# Replacements in a nanobody designed against a bacterial GTPase

Target, a bacterial GTPase (possibly a single domain of it): MSFRTHLESVVNQVEGALACSVMGFDGISVDTFQKDESAELDLNGAWVEYANLLTQLRNAAETLKTGTVSEVSVNSEKVLTVMRLVSPDYFLVLALHADGNFGKGRYVLRVTAPKVRAEL

Starting nanobody, numbered sequentially along the chain: QVQLQESGGGLVQAGGSLRLSCAVSGSSIRLYIMGWYRQAPGKQREFVASIKALGRAKYRDSVKGRFTISRDNAKNTVYLQMNSLKPEDTAVYYCNADRVIPLPSGEEYEYWGQGTQVTVSS

Backbone model:
Amino acid sequence: MSFRTHLESVVNQVEGALACSVMGFDGISVDTFQKDESAELDLNGAWVEYANLLTQLRNAAETLKTGTVSEVSVNSEKVLTVMRLVSPDYFLVLALHADGNFGKGRYVLRVTAPKVRAEL
Amino acid sequence: QVQLQESGGGLVQAGGSLRLSCAVSGSSIRLYIMGWYRQAPGKQREFVASIKALGRAKYRDSVKGRFTISRDNAKNTVYLQMNSLKPEDTAVYYCNADRVIPLPSGEEYEYWGQGTQVTVSS
């Protein structure tokens, strides 16, 4: 699978981006691109937590009959996280510094998702 | 091992200026929210200023307009420019690095320097 180019493009386009990953809902990272300065960060543990929460949100949306979940974001004091569903089995996750460009991050992730889906 | 080394403290007359520096080794400051705190004798440590990775700063109300925090990512160093100093600014000033994504397993993600004394005489 050749996700790396798409992930790198997301990270390079978005000011303040730390990393972008393709994640399975089973908590397994398929591929990750991190900037050089963030290479020492171990993101897998963090993404497992979000995979579990996103599964719970999908179950809640099913119960509430509000339709398919497309995007979840978590805006925290230290980091911004945007997650975008790609398929029933995979999602994209983008981590940004708290003063990063959140709006562009959301947009770039949205337009990248179909490109990643096409590679699955 | 992440280490923070403060410098630039000293004795200064009220109305004067000082510039504190915090040189960081063992990690890139790009991964942290960097900050300055201070503690006067018998008081709790209090927030002074912080700066995020892209330069957005926050200040304690009592120092706004007088103090400026900045970062130099190339030198891996954070600064606090302190102008119009008052006797109530007298304290030990500590540099702080707070990692934006903590490591799992209870690894340390917040680091402190040893402090530098600032004394403002009336």

All structures and binding effects described here are computed, and none has been measured.

## 1. Arg56→Lys/Leu103→Gly

The nanobody's Arg56, in CDR2, rests against target Asp99 and hydrogen-bonds to it through its backbone. Leu103, in CDR3, only grazes target Glu40 and Asp42. With both replaced, computed binding goes up, and this mutant becomes the parent.

Lys56 keeps the arginine's contacts, and Gly103 remains peripheral. Nearby, Arg99 gains a backbone hydrogen bond to target Lys78, and Pro102 pairs its backbone with that of target Asp42. Glycine may let CDR3 settle closer, although neither replacement is tested alone.

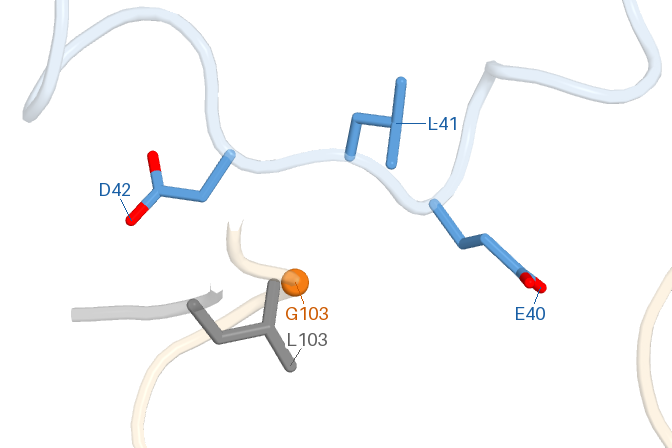
Leu103→Gly beside target Glu40, Leu41 and Asp42, with the old side chain gray, the new one orange and target residues blue. Only one of the repeated predictions is pictured each time, with dashes for its possible hydrogen bonds; the text counts only contacts that most of the models share.

## 2. Leu31→Lys

Leu31, in CDR1, lies against target Glu37, Ser38, Glu40 and Leu41. Lysine here sends computed binding sharply down, and the parent stays.

No reliable complex is predicted. Despite the neighboring glutamates, the position probably needs nonpolar packing more than a complementary charge.

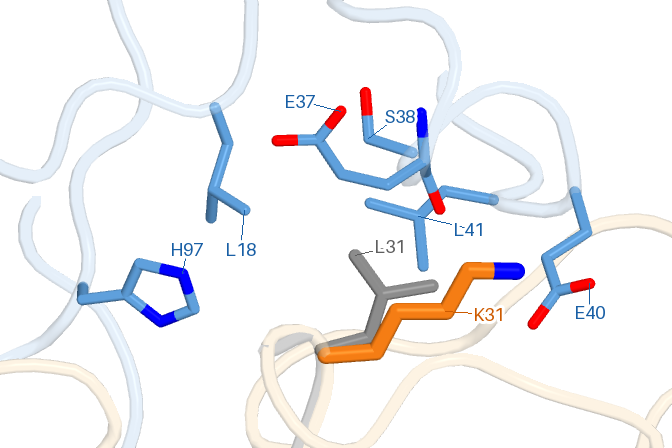
Leu31→Lys overlaid on the parent's pose, near target Glu37, Ser38, Glu40 and Leu41.

## 3. Ile101→Leu

Ile101, in CDR3, contacts a hydrophobic patch formed by target Leu41, Leu43 and Val79. Computed binding holds level with leucine, which is not adopted.

Leu101 trades target Leu43 for Leu18, while the nanobody's Arg30 loses a salt bridge to target Glu37. The patch appears to accept either isomer.

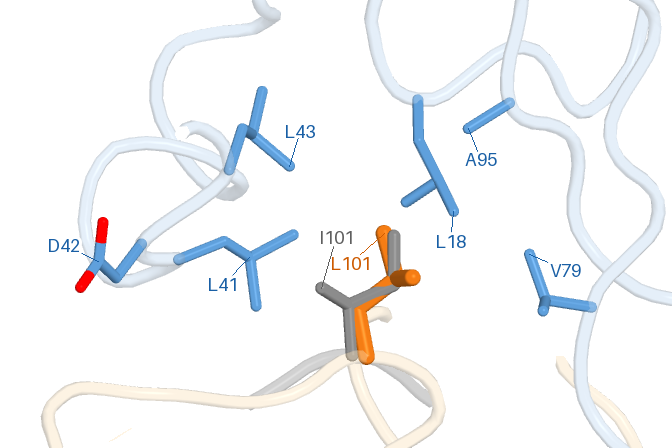
Ile101→Leu among target Leu18, Leu41, Leu43 and Val79.

## 4. Leu54→Gly

In CDR2, Leu54 covers target loop residues Glu15, Gly16 and Asp99, and its backbone hydrogen-bonds to Asp99. Computed binding goes down steeply with glycine, so leucine is kept.

The mutant has no dependable pose. Removing the side chain likely sacrifices packing and loosens the turn that presents backbone groups to the aspartate.

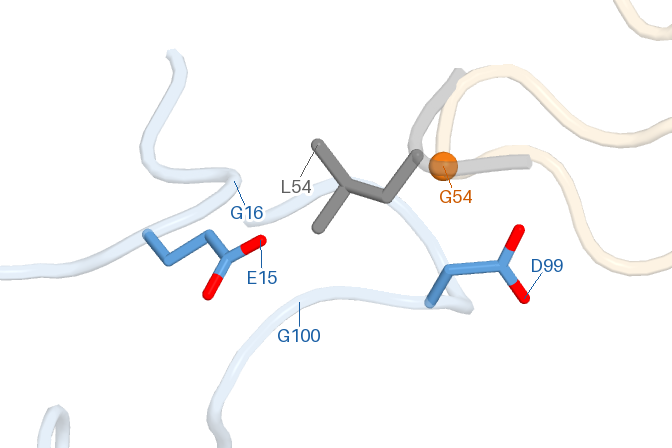
Leu54→Gly with target Glu15, Gly16, Asp99 and Gly100.

## 5. Leu31→Ile

This replacement moves the branch point of the CDR1 side chain that touches target Glu37, Ser38, Glu40 and Leu41. Computed binding is essentially unchanged, and the parent is retained.

Ile31 keeps all these neighbors except Ser38. The nanobody's Val100 shifts from target Lys78 to Val79, and Arg30 loses its salt bridge to target Glu37. Similar size and hydrophobicity probably explain the tolerance.

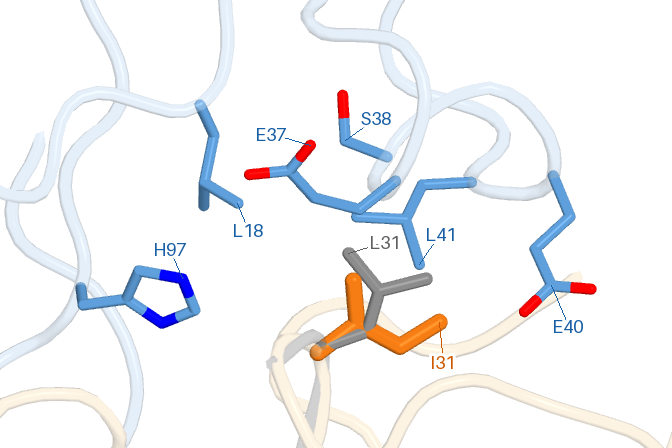
Leu31→Ile near target Glu37, Ser38, Glu40 and Leu41.

## 6. Ser27→Asn

Ser27, in CDR1, hydrogen-bonds to target Glu40. With asparagine, computed binding goes far down, and the mutant is dropped.

Its placement on the target is uncertain. An amide can also donate hydrogen bonds, but its greater length may not suit the spacing that serine satisfies.

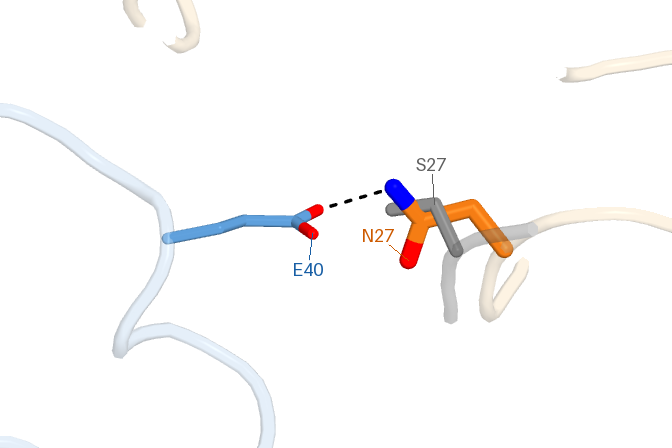
Ser27→Asn beside target Glu40.

## 7. Pro104→Lys

Pro104, in CDR3, leans on target Glu40. Lysine makes computed binding go up and is carried into the next parent.

Lys104 hydrogen-bonds to the backbone of target Ala39, forms a backbone-to-backbone bond with Glu40, and lies against Glu40 and Leu41. The nanobody's Val100 gains contact with target Val79, while Arg99 loses its bond to target Lys78. Proline has no backbone NH, so supplying one plausibly helps, as may a positive charge near this acidic stretch.

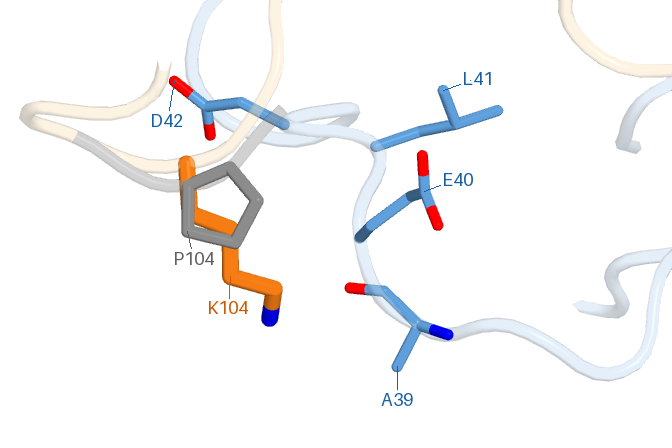
Pro104→Lys alongside target Ala39, Glu40, Leu41 and Asp42.

## 8. Leu31→Ile/Ala53→Ser/Lys104→Ser

In the parent, Leu31 touches target Glu40 and Leu41, Ala53 in CDR2 sits against target His97, and Lys104 engages target Ala39 through Leu41. Together the replacements take computed binding down a long way, and none is kept.

No credible pose emerges. Ile31 was tolerated in an earlier parent, which points toward the serines, but their effects cannot be separated.

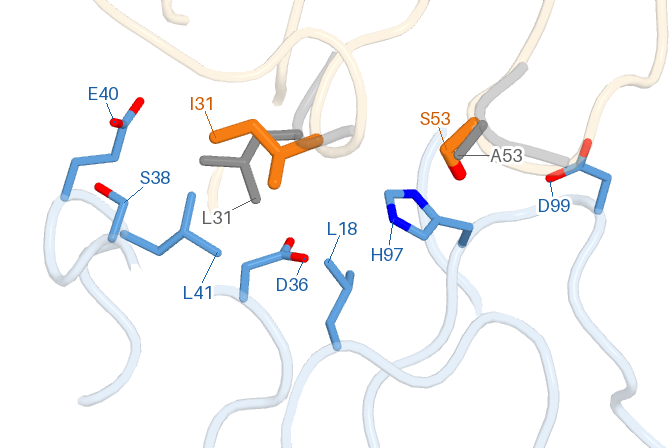
Leu31→Ile/Ala53→Ser overlaid on the parent's pose, near target Glu40, Leu41, His97 and Asp99.

## 9. Leu31→Tyr

An aromatic ring takes the place of the CDR1 leucine lying against target Glu40 and Leu41. Computed binding goes down heavily, leaving the parent in place.

The complex is no longer predicted with confidence. Given the results with isoleucine and lysine, the space seems to suit a medium aliphatic side chain, and tyrosine is probably too bulky.

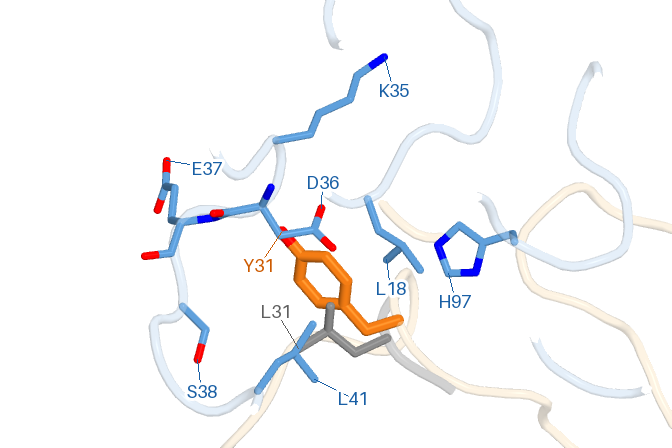
Leu31→Tyr overlaid on the parent's pose, near target Glu37, Ser38, Leu41 and His97.

## 10. Lys56→Arg/Tyr109→Asp

Lys56 contacts target Asp99 through packing and a backbone hydrogen bond, whereas Tyr109, in CDR3, has no persistent target contact. The pair is rejected because computed binding goes sharply down.

No reliable pose is found, and the contacts do not explain why. Since the starting design accommodated Arg56, Asp109 is the likelier cause, perhaps by disturbing CDR3 or adding negative charge against an acidic target surface.

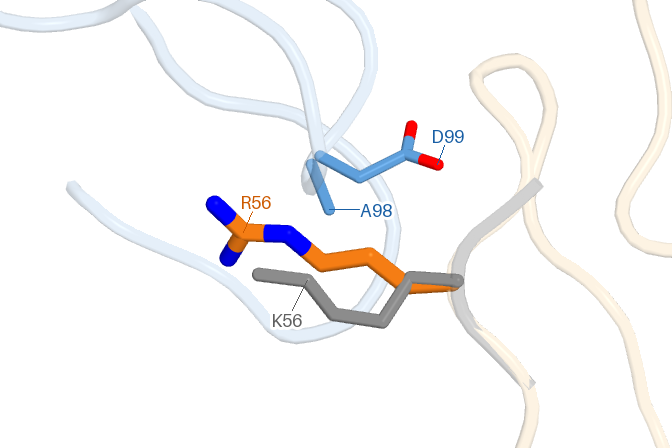
Lys56→Arg overlaid on the parent's pose, beside target Ala98 and Asp99.

## 11. Ser27→Ala

Alanine removes the hydroxyl from the CDR1 serine that hydrogen-bonds to target Glu40. Computed binding goes far down, and serine stays.

The mutant cannot be placed confidently. Together with the asparagine result, this suggests that the position needs both a hydrogen-bond donor and a short reach.

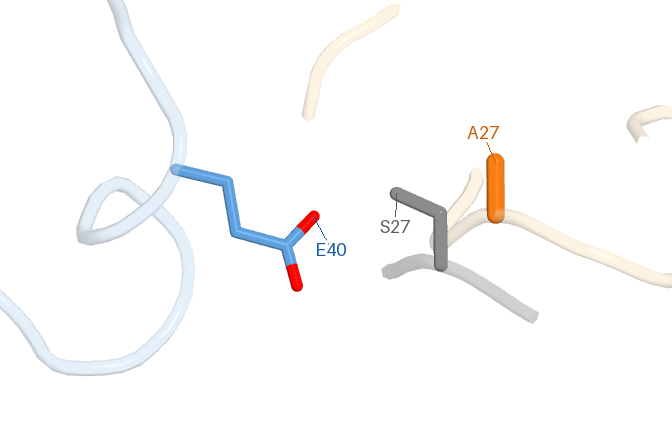
Ser27→Ala beside target Glu40.

## 12. Ile101→Lys

Here lysine is substituted for the CDR3 isoleucine that meets target Leu41, Leu43 and Val79. Computed binding goes down drastically, and the parent is unchanged.

No trustworthy complex results. Burying a charged amine among these nonpolar side chains would probably cost hydration with little in return.

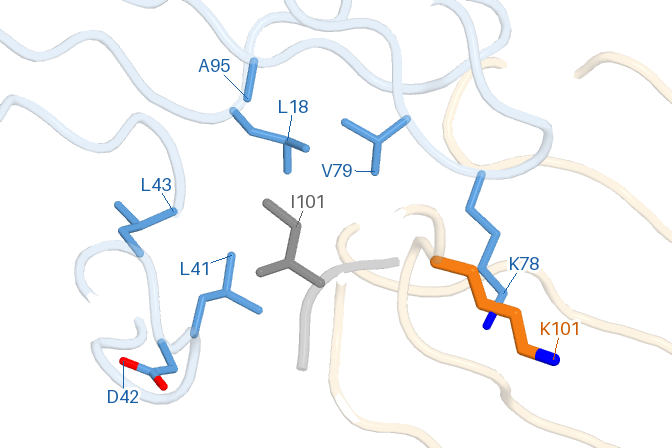
Ile101→Lys overlaid on the parent's pose, among target Leu18, Leu41, Leu43 and Val79.

## 13. Leu54→Tyr/Lys104→Arg

Leu54 contacts target Glu15, Gly16 and Asp99. Lys104 hydrogen-bonds to target Ala39 and Glu40 and lies against Glu40 and Leu41. Enlarging both drives computed binding far down, so neither replacement is retained.

Tyr54 keeps the leucine's contacts and adds target His97 and a hydrogen bond to the Gly16 backbone. Arg104 keeps both hydrogen bonds but loses target Leu41. These modest changes do not explain so large a decline, and added contacts evidently need not improve the prediction.

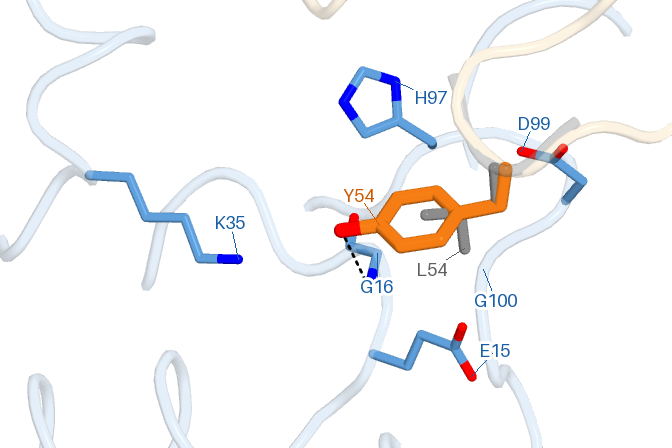
Leu54→Tyr with target Glu15, Gly16, His97 and Asp99.

## 14. Ile101→Met

Methionine offers an unbranched alternative to the isoleucine on target Leu41, Leu43 and Val79. Computed binding goes up, making this mutant the parent.

Met101 touches the same residues, and the nanobody's Arg99 loses its salt bridge to target Glu40, so the contacts alone do not account for the gain. A flexible side chain may fit the patch more closely while staying nonpolar, as leucine does and lysine does not.

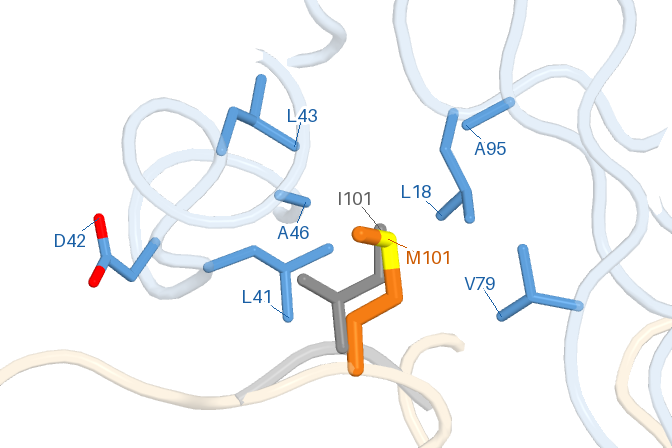
Ile101→Met among target Leu18, Leu41, Leu43 and Val79.

## 15. Arg30→Lys/Lys52→Ser/Val100→Leu

Arg30, in CDR1, forms a salt bridge with target Glu37 and a backbone hydrogen bond to His97, and lies near the like-charged Lys35. Lys52, in CDR2, rests on target Ala98 and Asp99, and Val100, in CDR3, on target Lys78, Val79 and His97. Computed binding goes down steeply for this combination, which is discarded.

Lys30 merely brushes target His97, Ser52 hydrogen-bonds to target Asp99, and Leu100 loses target Val79. The nanobody's Arg99 regains its bonds to target Glu40 and Lys78. However, Leu54 and Gly55 lose their backbone bonds to target Asp99, and Leu54 leaves target Glu15. Weaker anchoring by CDR1 and CDR2 may be responsible, though no single replacement can be blamed.

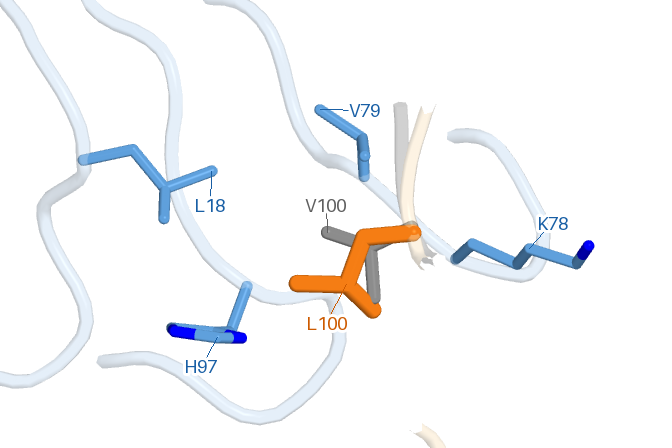
Val100→Leu near target Leu18, Lys78, Val79 and His97.

## 16. Leu31→Arg/Arg99→Tyr/Glu107→Arg

Leu31 touches target Glu37, Glu40 and Leu41. In CDR3, Arg99 lies against target Leu41, and Glu107 has no lasting target contact. The mutant's computed binding is far down, and the parent stands.

No convincing pose is obtained. Arg31 is a plausible cause because lysine alone was so disruptive there, but the other replacements may contribute.

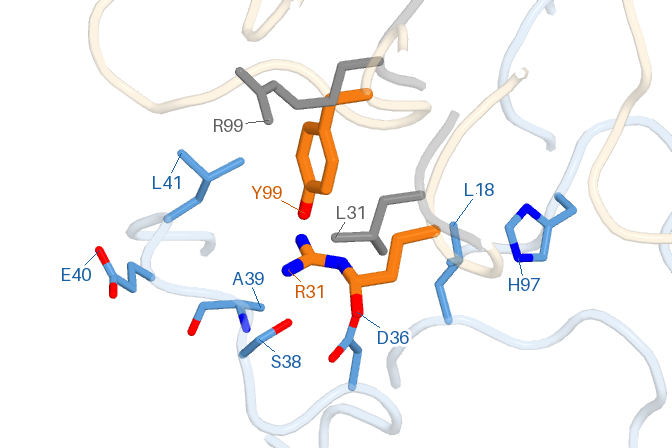
Leu31→Arg/Arg99→Tyr overlaid on the parent's pose, near target Ser38, Glu40, Leu41 and His97.

## 17. Arg99→Gly/Val100→Ile

Arg99 contacts target Leu41, while its neighbor Val100 contacts target Lys78, Val79 and His97. Computed binding scarcely moves when both are replaced, and the mutant is set aside.

Gly99 makes a backbone hydrogen bond to target Lys78. Ile100 leaves target His97 and reaches Leu18 and Leu41. Either the arginine side chain matters little in this parent, or broader hydrophobic packing offsets its removal.

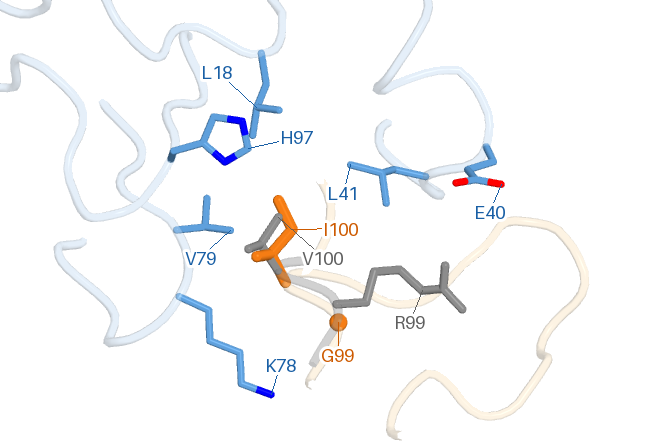
Arg99→Gly/Val100→Ile with target Leu18, Leu41, Lys78 and Val79.

## 18. Leu31→Ile/Val100→Leu/Pro102→Arg

Leu31 lies against target Glu37, Glu40 and Leu41, and Val100 against target Lys78, Val79 and His97. Pro102, in CDR3, shares a backbone hydrogen bond with target Asp42. Computed binding goes up, and all three replacements are adopted.

Ile31 keeps the same neighbors, Leu100 contacts target Leu18, Leu41 and Lys78, and Arg102 adds a salt bridge to target Asp42 while preserving the backbone bond. The nanobody's Arg99 recovers its bonds to target Glu40 and Lys78. In exchange, Arg30 and Leu54 lose contacts with target His97, and Lys104 stops packing against target Glu40. The added salt bridge and hydrophobic contacts are plausible contributors, but neither is isolated.

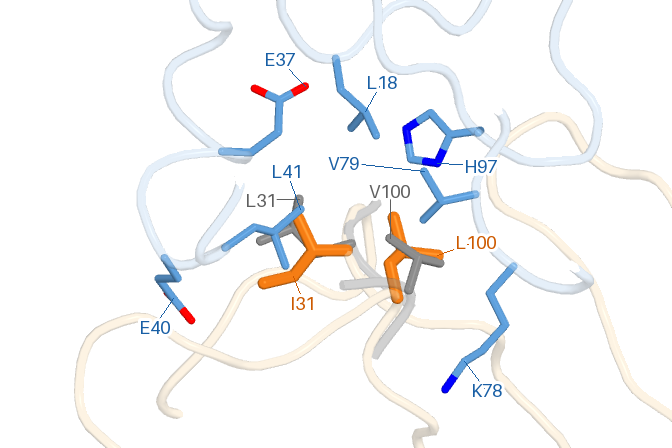
Leu31→Ile/Val100→Leu with target Leu18, Glu37, Glu40, Leu41 and Lys78.

## The final design and what the predictions favor

Mutant 18 is the best design overall, with a confidently modelled interface and computed binding far above that of the start. It carries Leu31→Ile/Arg56→Lys/Val100→Leu/Ile101→Met/Pro102→Arg/Leu103→Gly/Pro104→Lys.

Final nanobody: QVQLQESGGGLVQAGGSLRLSCAVSGSSIRIYIMGWYRQAPGKQREFVASIKALGKAKYRDSVKGRFTISRDNAKNTVYLQMNSLKPEDTAVYYCNADRLMRGKSGEEYEYWGQGTQVTVSS

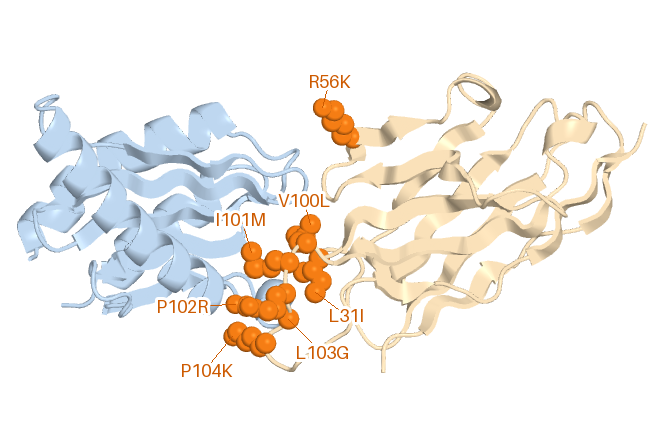
The whole final complex, with the target pale blue, the nanobody pale orange and side chains that differ from the start shown as orange spheres.

The predictions favor nonpolar CDR3 side chains on the target's Leu18, Leu41, Leu43 and Val79 patch, with methionine the best tried at nanobody position 101 and leucine accommodated at 100. Along the target's acidic stretch from Ala39 to Asp42, they favor backbone pairing and basic residues: Lys104 helps on its own, and Arg102 as part of a combination. The nanobody's Asp98 supplies a salt bridge to target Lys78, although it is never varied.

In CDR1, the preference is for Ser27 facing target Glu40 and for leucine or isoleucine at position 31. In CDR2, it is for Leu54 over target Glu15 and Gly16, with the backbone of positions 54 to 56 bonded to target Asp99.

The predictions argue against lysine at nanobody positions 31 and 101, tyrosine at 31, glycine at 54, and either lengthening Ser27 or removing its hydroxyl. Positive charge appears useful along the acidic edge of this site, provided it does not displace hydrophobic packing.